Substitutions in a minibinder designed against a Streptosporangiales acyltransferase

The starting design was a 68-residue minibinder that lay against its target, 1-acyl-sn-glycerol-3-phosphate acyltransferase from Streptosporangiales, mainly through its second helix. A loop formed its C-terminal tail. The structures, and the binding outcomes drawn from them, were all computed rather than measured.

Target sequence: MNGALLRRYLWRTAFACNGGLRVEGTVPDGPCVVVANHSSHADTAALLAALPARRRPVVAAAADYWFAGPLRSLVCRTLVAGFPVRRGGGGSADLAHAVRLLEGGRIVVVFPEGTRSRDGRVGAFRSGAARVAEKAGVPIQPVTIQGTSEVLPVHGRVRRGQVLVRFNRPVHDLESAHDLIEADIS

Starting design: DDELDRLLRIARDNLRRAERALRRSDGSPEGRRRILFTFLINLAVDIFVGFARRDDDGPSSLFADYED

Co-folded model of the target and the binder:
Amino acid sequence: MNGALLRRYLWRTAFACNGGLRVEGTVPDGPCVVVANHSSHADTAALLAALPARRRPVVAAAADYWFAGPLRSLVCRTLVAGFPVRRGGGGSADLAHAVRLLEGGRIVVVFPEGTRSRDGRVGAFRSGAARVAEKAGVPIQPVTIQGTSEVLPVHGRVRRGQVLVRFNRPVHDLESAHDLIEADIS
Amino acid sequence: DDELDRLLRIARDNLRRAERALRRSDGSPEGRRRILFTFLINLAVDIFVGFARRDDDGPSSLFADYED
């Protein structure tokens, strides 16, 4: 609880000082799988700033990058509440771990594109988030993130700018989540 | 990969910025608290950005200006 609160304050302050963070809508009361479009590493920070700390959100993070060594692992776990997921399919072990986090009452964040978009379009969603939500018996919470690719582009320096995080209605399938997010961006 | 060297460089750059802010400040307790708070936020953000970005070693602009 206290770590989640400190992370939320950290990121809300960072965005407030860098052009602002606007949050629209609300997350459901119970555990859910948050799925969001992904165009920037700032997306993770934006979600942590927007999500309620009492739900102790955790973020699926690429194991091959963030958990390749102890310092990266420490940064990921502490600053962005990351847990390791293998992008090429971690099999039943990665699925079971995410389900246990949801059963513990937490929000699990997944960027189902599997990588950051480079053209601003919402790419195809991989099925892992839906399988986790189905097995845990929780809804999928679609979230649209805008402005982060301007603030922290894939290449280049951090820039000032406003970020929007919009919570859409909860759904139970990735196609609906993708459609809701894509409609916001188009 | 020199992850420790990266962390130390980020920390050093952040300390230098905070020290410059302290030299320009009026020395008040409120001013000092603001500089410390800004330093902690900037350090955390720079650490995350520095480890997230492989092809950019420039300073972060996500941070509050020390003068505000």

Along that helix, binder Phe37, Ile41, Ala44 and Val45 covered target Leu10, Trp11, Thr13 and Ala14. Binder Phe48 sat among target Trp11, His41, Trp66 and Val80, and binder Phe51 among target Trp66, Leu71, Arg72 and Val75. From the first helix, binder Glu3 formed a salt bridge with target Arg72. Each mutant was made from, and compared with, the running best.

(1) Per the model, changing phenylalanine 37 to histidine probably boosted affinity for the target. The phenylalanine had rested on target Thr13, whereas the histidine lay against target Tyr9 and hydrogen-bonded to it. A ring that can both pack and hydrogen-bond plausibly suited a tyrosine neighbour, although binder Asp55 also gained contacts with target Tyr65 and Arg87. This mutant became the running best.

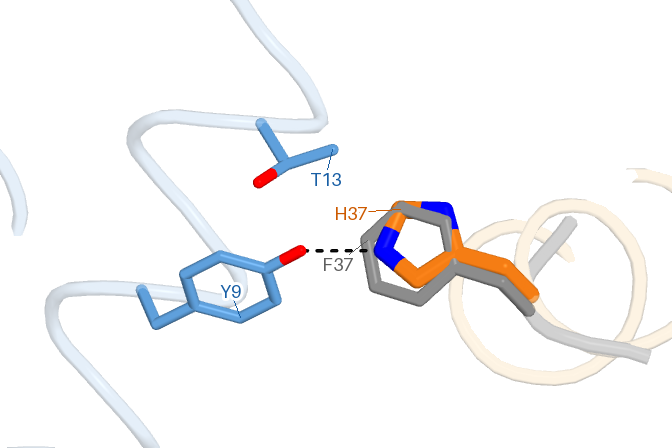
Phenylalanine 37 to histidine beside target Tyr9 and Thr13, with the old side chain in gray, the new one in orange and target residues in blue. These views use one predicted model apiece and draw its polar contacts as dashes; the text goes by what most predictions agree on, which may be fewer bonds.

(2) Predicted affinity following the substitution of proline 59 to lysine turned out essentially unchanged. Neither residue held a lasting contact with the target. The pose shifted, and binder Asp55 lost its bonds to target Arg87 and Arg116, suggesting that these contributed little. The lysine was not kept.

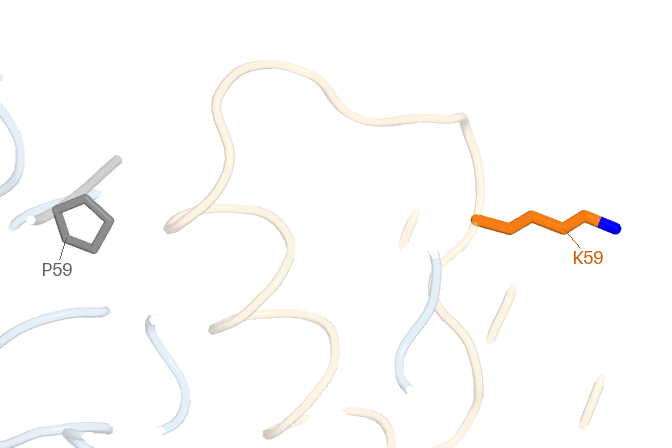
Proline 59 to lysine, with the old binder laid onto the new pose and no target residue near enough to draw.

(3) With aspartate 55 to valine, aspartate 65 to glutamate and tyrosine 66 to valine, modelled binding stayed about where it was. Binder Val55 gave up the bonds to target Arg87 and Arg116 but lay against target His41 and Tyr65. The other two new side chains only grazed the target. The trade of polar bonds for packing appeared roughly even, and none of the three was retained.

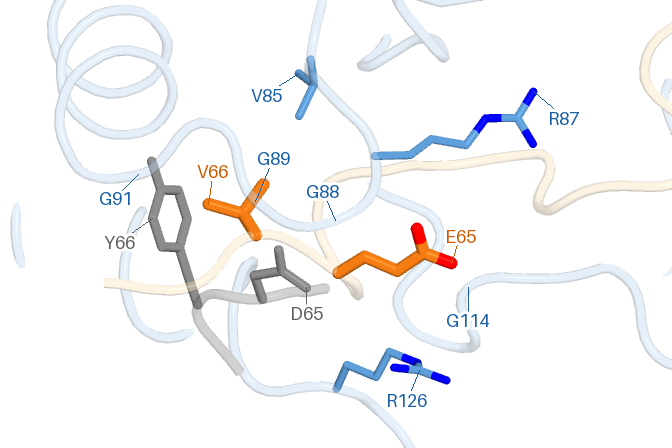
Tyrosine 66 to valine and aspartate 65 to glutamate, with target residues including Arg87, Gly88, Gly89, Gly91 and Arg126.

(4) The mutant combining valine 45 to leucine, phenylalanine 51 to valine and tyrosine 66 to arginine behaved, in the prediction, as a severely compromised binder. Binder Val51 kept the backbone hydrogen bond to target Tyr65 but no longer reached target Leu71 or Arg72. Binder Leu45 scarcely met target Trp11, Arg66 lost the tyrosine's contact with target Gly91, and Phe48 came away from target Trp66. Poorer packing along the helix was a likely cause, though no substitution was tested alone. The mutant was discarded.

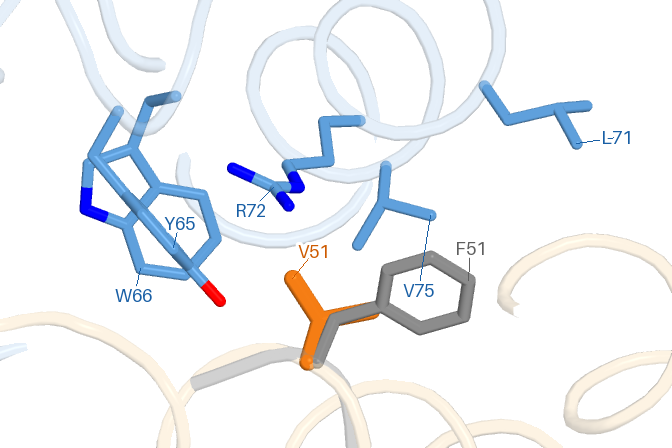
Phenylalanine 51 to valine among target Tyr65, Trp66, Leu71, Arg72 and Val75.

(5) According to the model, aspartate 65 to leucine probably did little to alter affinity. The aspartate had no stable partner, and the leucine merely brushed target Arg86, so there was apparently little to gain or lose by removing the charge. The running best stood.

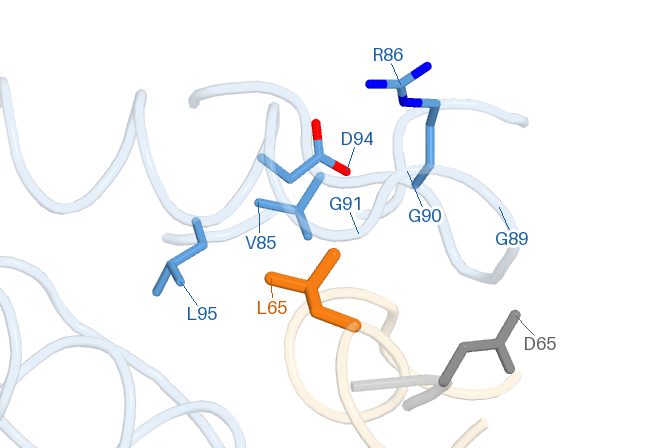
Aspartate 65 to leucine, with target residues including Val85, Arg86, Asp94 and Leu95.

(6) Computed affinity after leucine 62 to tyrosine, phenylalanine 63 to leucine and glutamate 67 to aspartate came out much the same. Binder Tyr62 only skimmed target Ala60 and Val85, where the leucine had packed. Binder Leu63 kept target Val110 and Gly128 but lost the rest of the phenylalanine's largely hydrophobic patch, and position 67 remained peripheral. The tail's packing therefore seemed dispensable. These substitutions were not carried forward.

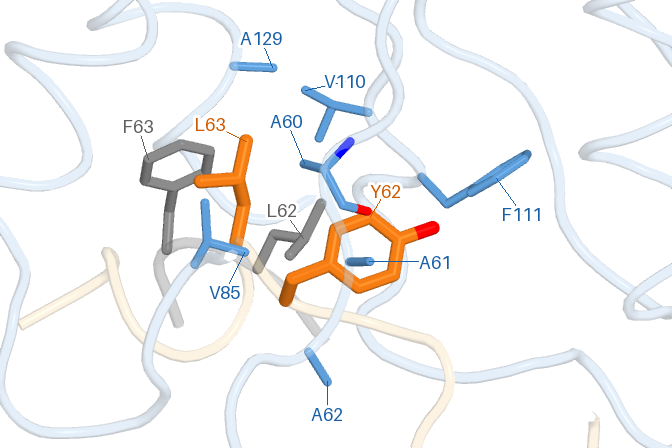
Phenylalanine 63 to leucine and leucine 62 to tyrosine, with target residues including Ala60, Ala61, Val85, Val110 and Phe111.

(7) When it came to isoleucine 41 to serine, tyrosine 66 to leucine and aspartate 68 to tryptophan, predicted binding got worse. Binder Ser41 still touched target Thr13 and Ala14, but replaced packing on target Leu10 with a hydrogen bond to its backbone. The pose shifted, parting binder Ala44 from target Leu10 and binder Phe48 from target Trp66. In the tail, Leu66 and Trp68 both settled on target Val85 and Gly128, the tryptophan reaching well beyond them. These additions may have failed to offset a looser helix, but the three effects could not be separated. None was kept.

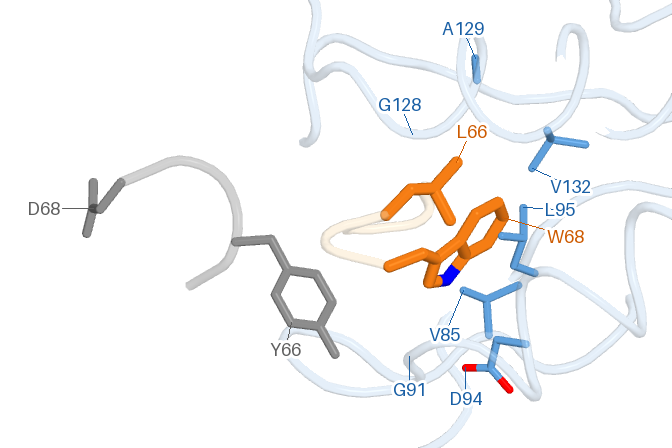
Tyrosine 66 to leucine and aspartate 68 to tryptophan near target Val85, Gly91, Leu95, Gly128 and Val132, with the old binder laid onto the new pose.

(8) The leucine 7 to arginine mutant was modelled as a far weaker binder. The leucine, in the first helix, had packed against target Leu71, and the arginine found no consistent partner. Binder Arg54 also came close to the like-charged target Arg72. Since this substitution stood alone, it showed that position 7 mattered to the prediction, presumably because a charged side chain could not replace hydrophobic packing beside an already positive surface. Leu7 was retained.

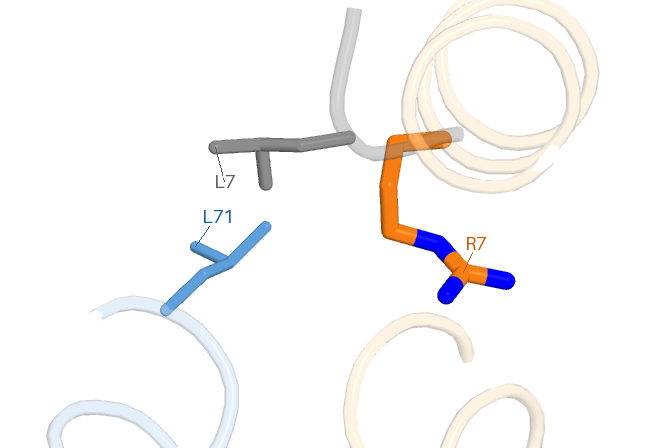
Leucine 7 to arginine beside target Leu71.

(9) In the model, aspartate 55 to tyrosine probably left affinity as it was. The ring lay against target His41, Ala62 and Tyr65, at the cost of the aspartate's bonds to target Arg87 and Arg116, while binder Asp57 took up a salt bridge with the latter. As with valine here, the exchange appeared to balance, and it was not adopted.

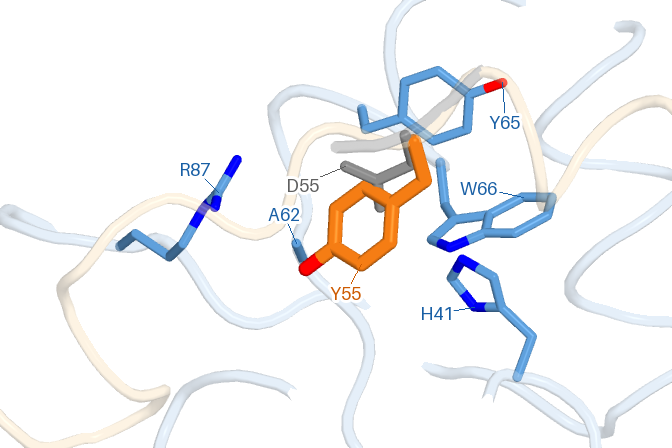
Aspartate 55 to tyrosine among target His41, Ala62, Tyr65, Trp66 and Arg87.

(10) Predicted affinity following phenylalanine 63 to tyrosine proved about the same. The phenylalanine had lain in a patch including target Val85, Ala98, Val110 and Val132, whereas the tyrosine only brushed target Gly128 and Arg131. The hydroxyl may have suited that patch poorly, but leaving it again carried no clear cost. The running best was unchanged.

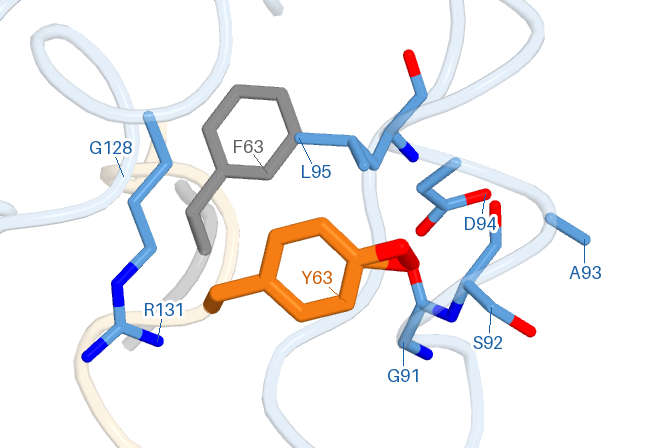
Phenylalanine 63 to tyrosine, with target residues including Asp94, Leu95, Gly128 and Arg131.

(11) As for glutamate 67 to arginine, computed binding held roughly steady. The glutamate had grazed target Ser127, and the arginine made no persistent contact, which probably explained why reversing the charge mattered so little. It was not carried forward.

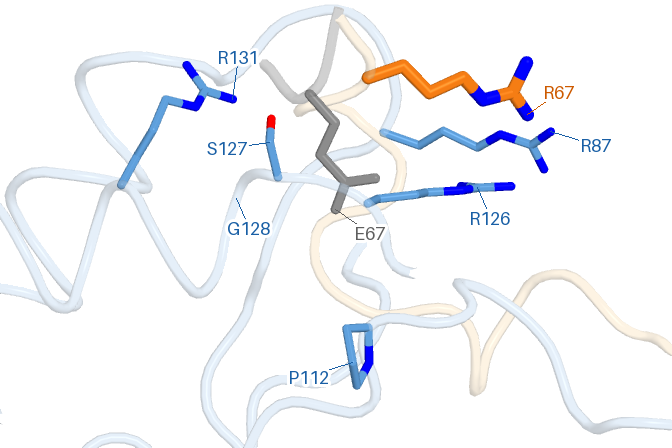
Glutamate 67 to arginine, with target residues including Arg126, Ser127, Gly128 and Arg131.

(12) The arginine 54 to aspartate mutant behaved in the model as roughly equivalent to the running best. Both side chains, in the loop just beyond the second helix, rested on target Tyr65, a contact that seemed indifferent to charge. The aspartate was not kept.

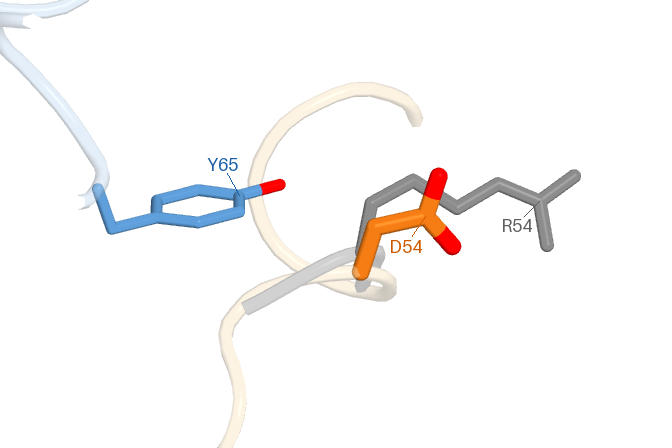
Arginine 54 to aspartate beside target Tyr65.

(13) Per the model, glutamate 3 to aspartate, arginine 54 to serine and aspartate 65 to leucine together probably raised affinity. Binder Asp3 preserved the salt bridge to target Arg72 with a shorter side chain, Ser54 only lightly touched target Tyr65, and Leu65 had no regular partner. The pose shifted and several tail contacts disappeared, so the contacts did not explain the gain. Leu65 had been neutral alone, and no single substitution could be credited. All three entered the new running best.

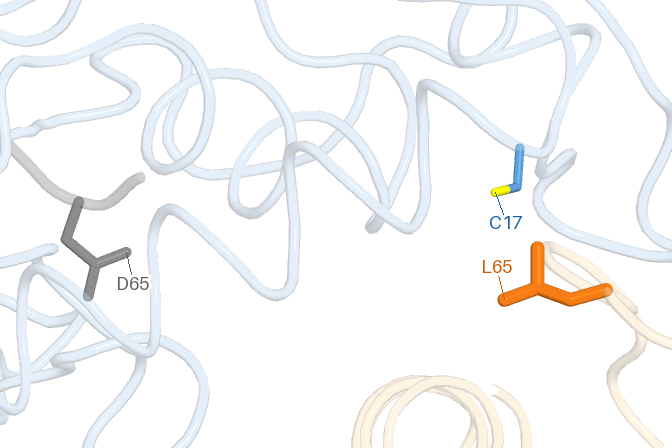
Aspartate 65 to leucine with target Cys17, the old binder laid onto the new pose.

(14) Modelled affinity after aspartate 3 to glutamate, leucine 4 to methionine and phenylalanine 48 to isoleucine turned out much lower. The salt bridge from position 3 survived, and position 4 still only grazed target Leu71. Binder Ile48, however, touched target Trp11 and Leu79 while losing target His41, Trp66 and Val80, and binder Val45 left target Trp11. The smaller, branched side chain probably could not span this aromatic pocket, although it was not tested alone and the reversal at position 3 may have contributed. The mutant was set aside.

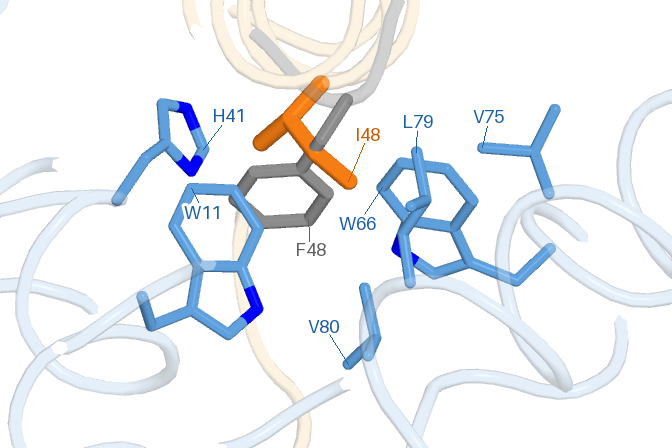
Phenylalanine 48 to isoleucine among target Trp11, His41, Trp66, Val75, Leu79 and Val80.

(15) With aspartate 55 to tyrosine, leucine 62 to proline and glutamate 67 to phenylalanine, predicted binding remained about level. All three positions had lacked stable contacts in the running best. In a shifted pose, binder Tyr55 hydrogen-bonded to target Arg87, Pro62 lay against target His41, Tyr65 and Trp66, and Phe67 occupied the patch around target Val85 and Val132. Ordering a flexible tail may have cost as much as these contacts returned. The substitutions were not kept.

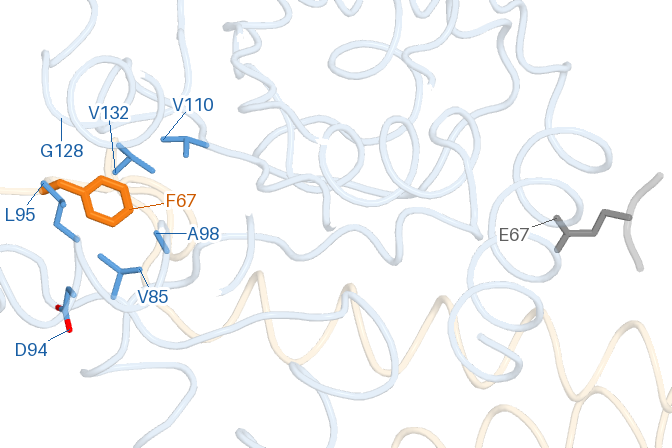
Glutamate 67 to phenylalanine near target Val85, Leu95, Ala98, Val110 and Val132, with the old binder laid onto the new pose.

(16) The mutant carrying isoleucine 35 to valine, aspartate 55 to tyrosine and aspartate 68 to asparagine was predicted to bind much like the running best. Positions 35 and 68 had no lasting target contact before or after. The pose shifted, binder Tyr55 met target Ala62 and Tyr65, and binder Phe63 packed on target Ala98, Val110 and Gly128. Added loop packing again seemed to count for little, and the mutant was not adopted.

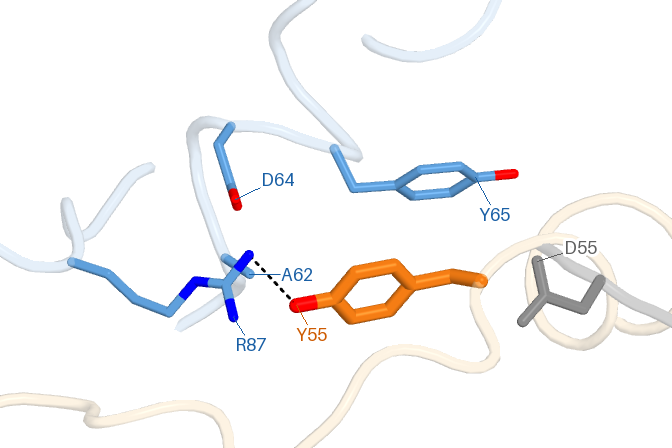
Aspartate 55 to tyrosine near target Ala62, Asp64, Tyr65 and Arg87, with the old binder laid onto the new pose.

(17) By the model's account, glycine 31 to serine, aspartate 55 to tyrosine and tyrosine 66 to aspartate probably made little difference to affinity. Binder Ser31, like the glycine, did not engage the target. Binder Tyr55 gained packing on target Ala62 and Tyr65 and a hydrogen bond to target Arg87, while binder Asp66 reached target Gly88. These new contacts were again confined to the seemingly tolerant loop, and the running best stood.

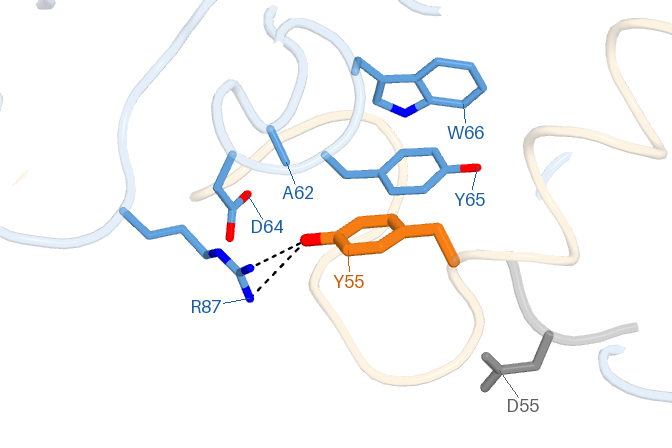
Aspartate 55 to tyrosine near target Ala62, Tyr65, Trp66 and Arg87, with the old binder laid onto the new pose.

The best design overall was mutant 13, which carried phenylalanine 37 to histidine, glutamate 3 to aspartate, arginine 54 to serine and aspartate 65 to leucine. It was predicted to bind better than the starting design, and its interface was modelled with confidence.

Final design: DDDLDRLLRIARDNLRRAERALRRSDGSPEGRRRILHTFLINLAVDIFVGFARSDDDGPSSLFALYED

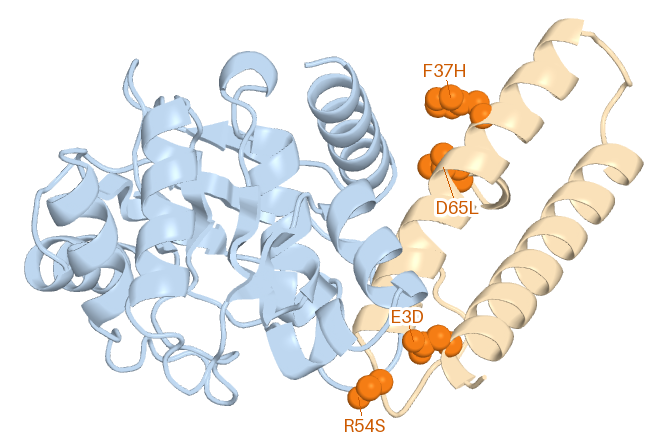
The final complex, with the target in pale blue, the binder in pale orange and the side chains that differ from the start as orange spheres.

Taken together, the predictions favored a hydrophobic helical face with polar contacts at its edges. Single substitutions supported leucine at binder position 7, against target Leu71, and histidine at position 37, hydrogen-bonded to target Tyr9. Combined substitutions suggested, less directly, phenylalanines at binder positions 48 and 51 around target Trp66, and aliphatic side chains at 41 and 45 over target Leu10 and Trp11. An acidic residue at binder position 3 paired with target Arg72, although it was never replaced with another kind. The changes to avoid were a positive charge at binder position 7 and, probably, smaller or polar side chains at 41, 48 and 51. The tail tolerated widely varied chemistry, and adding contacts there brought no clear predicted gain.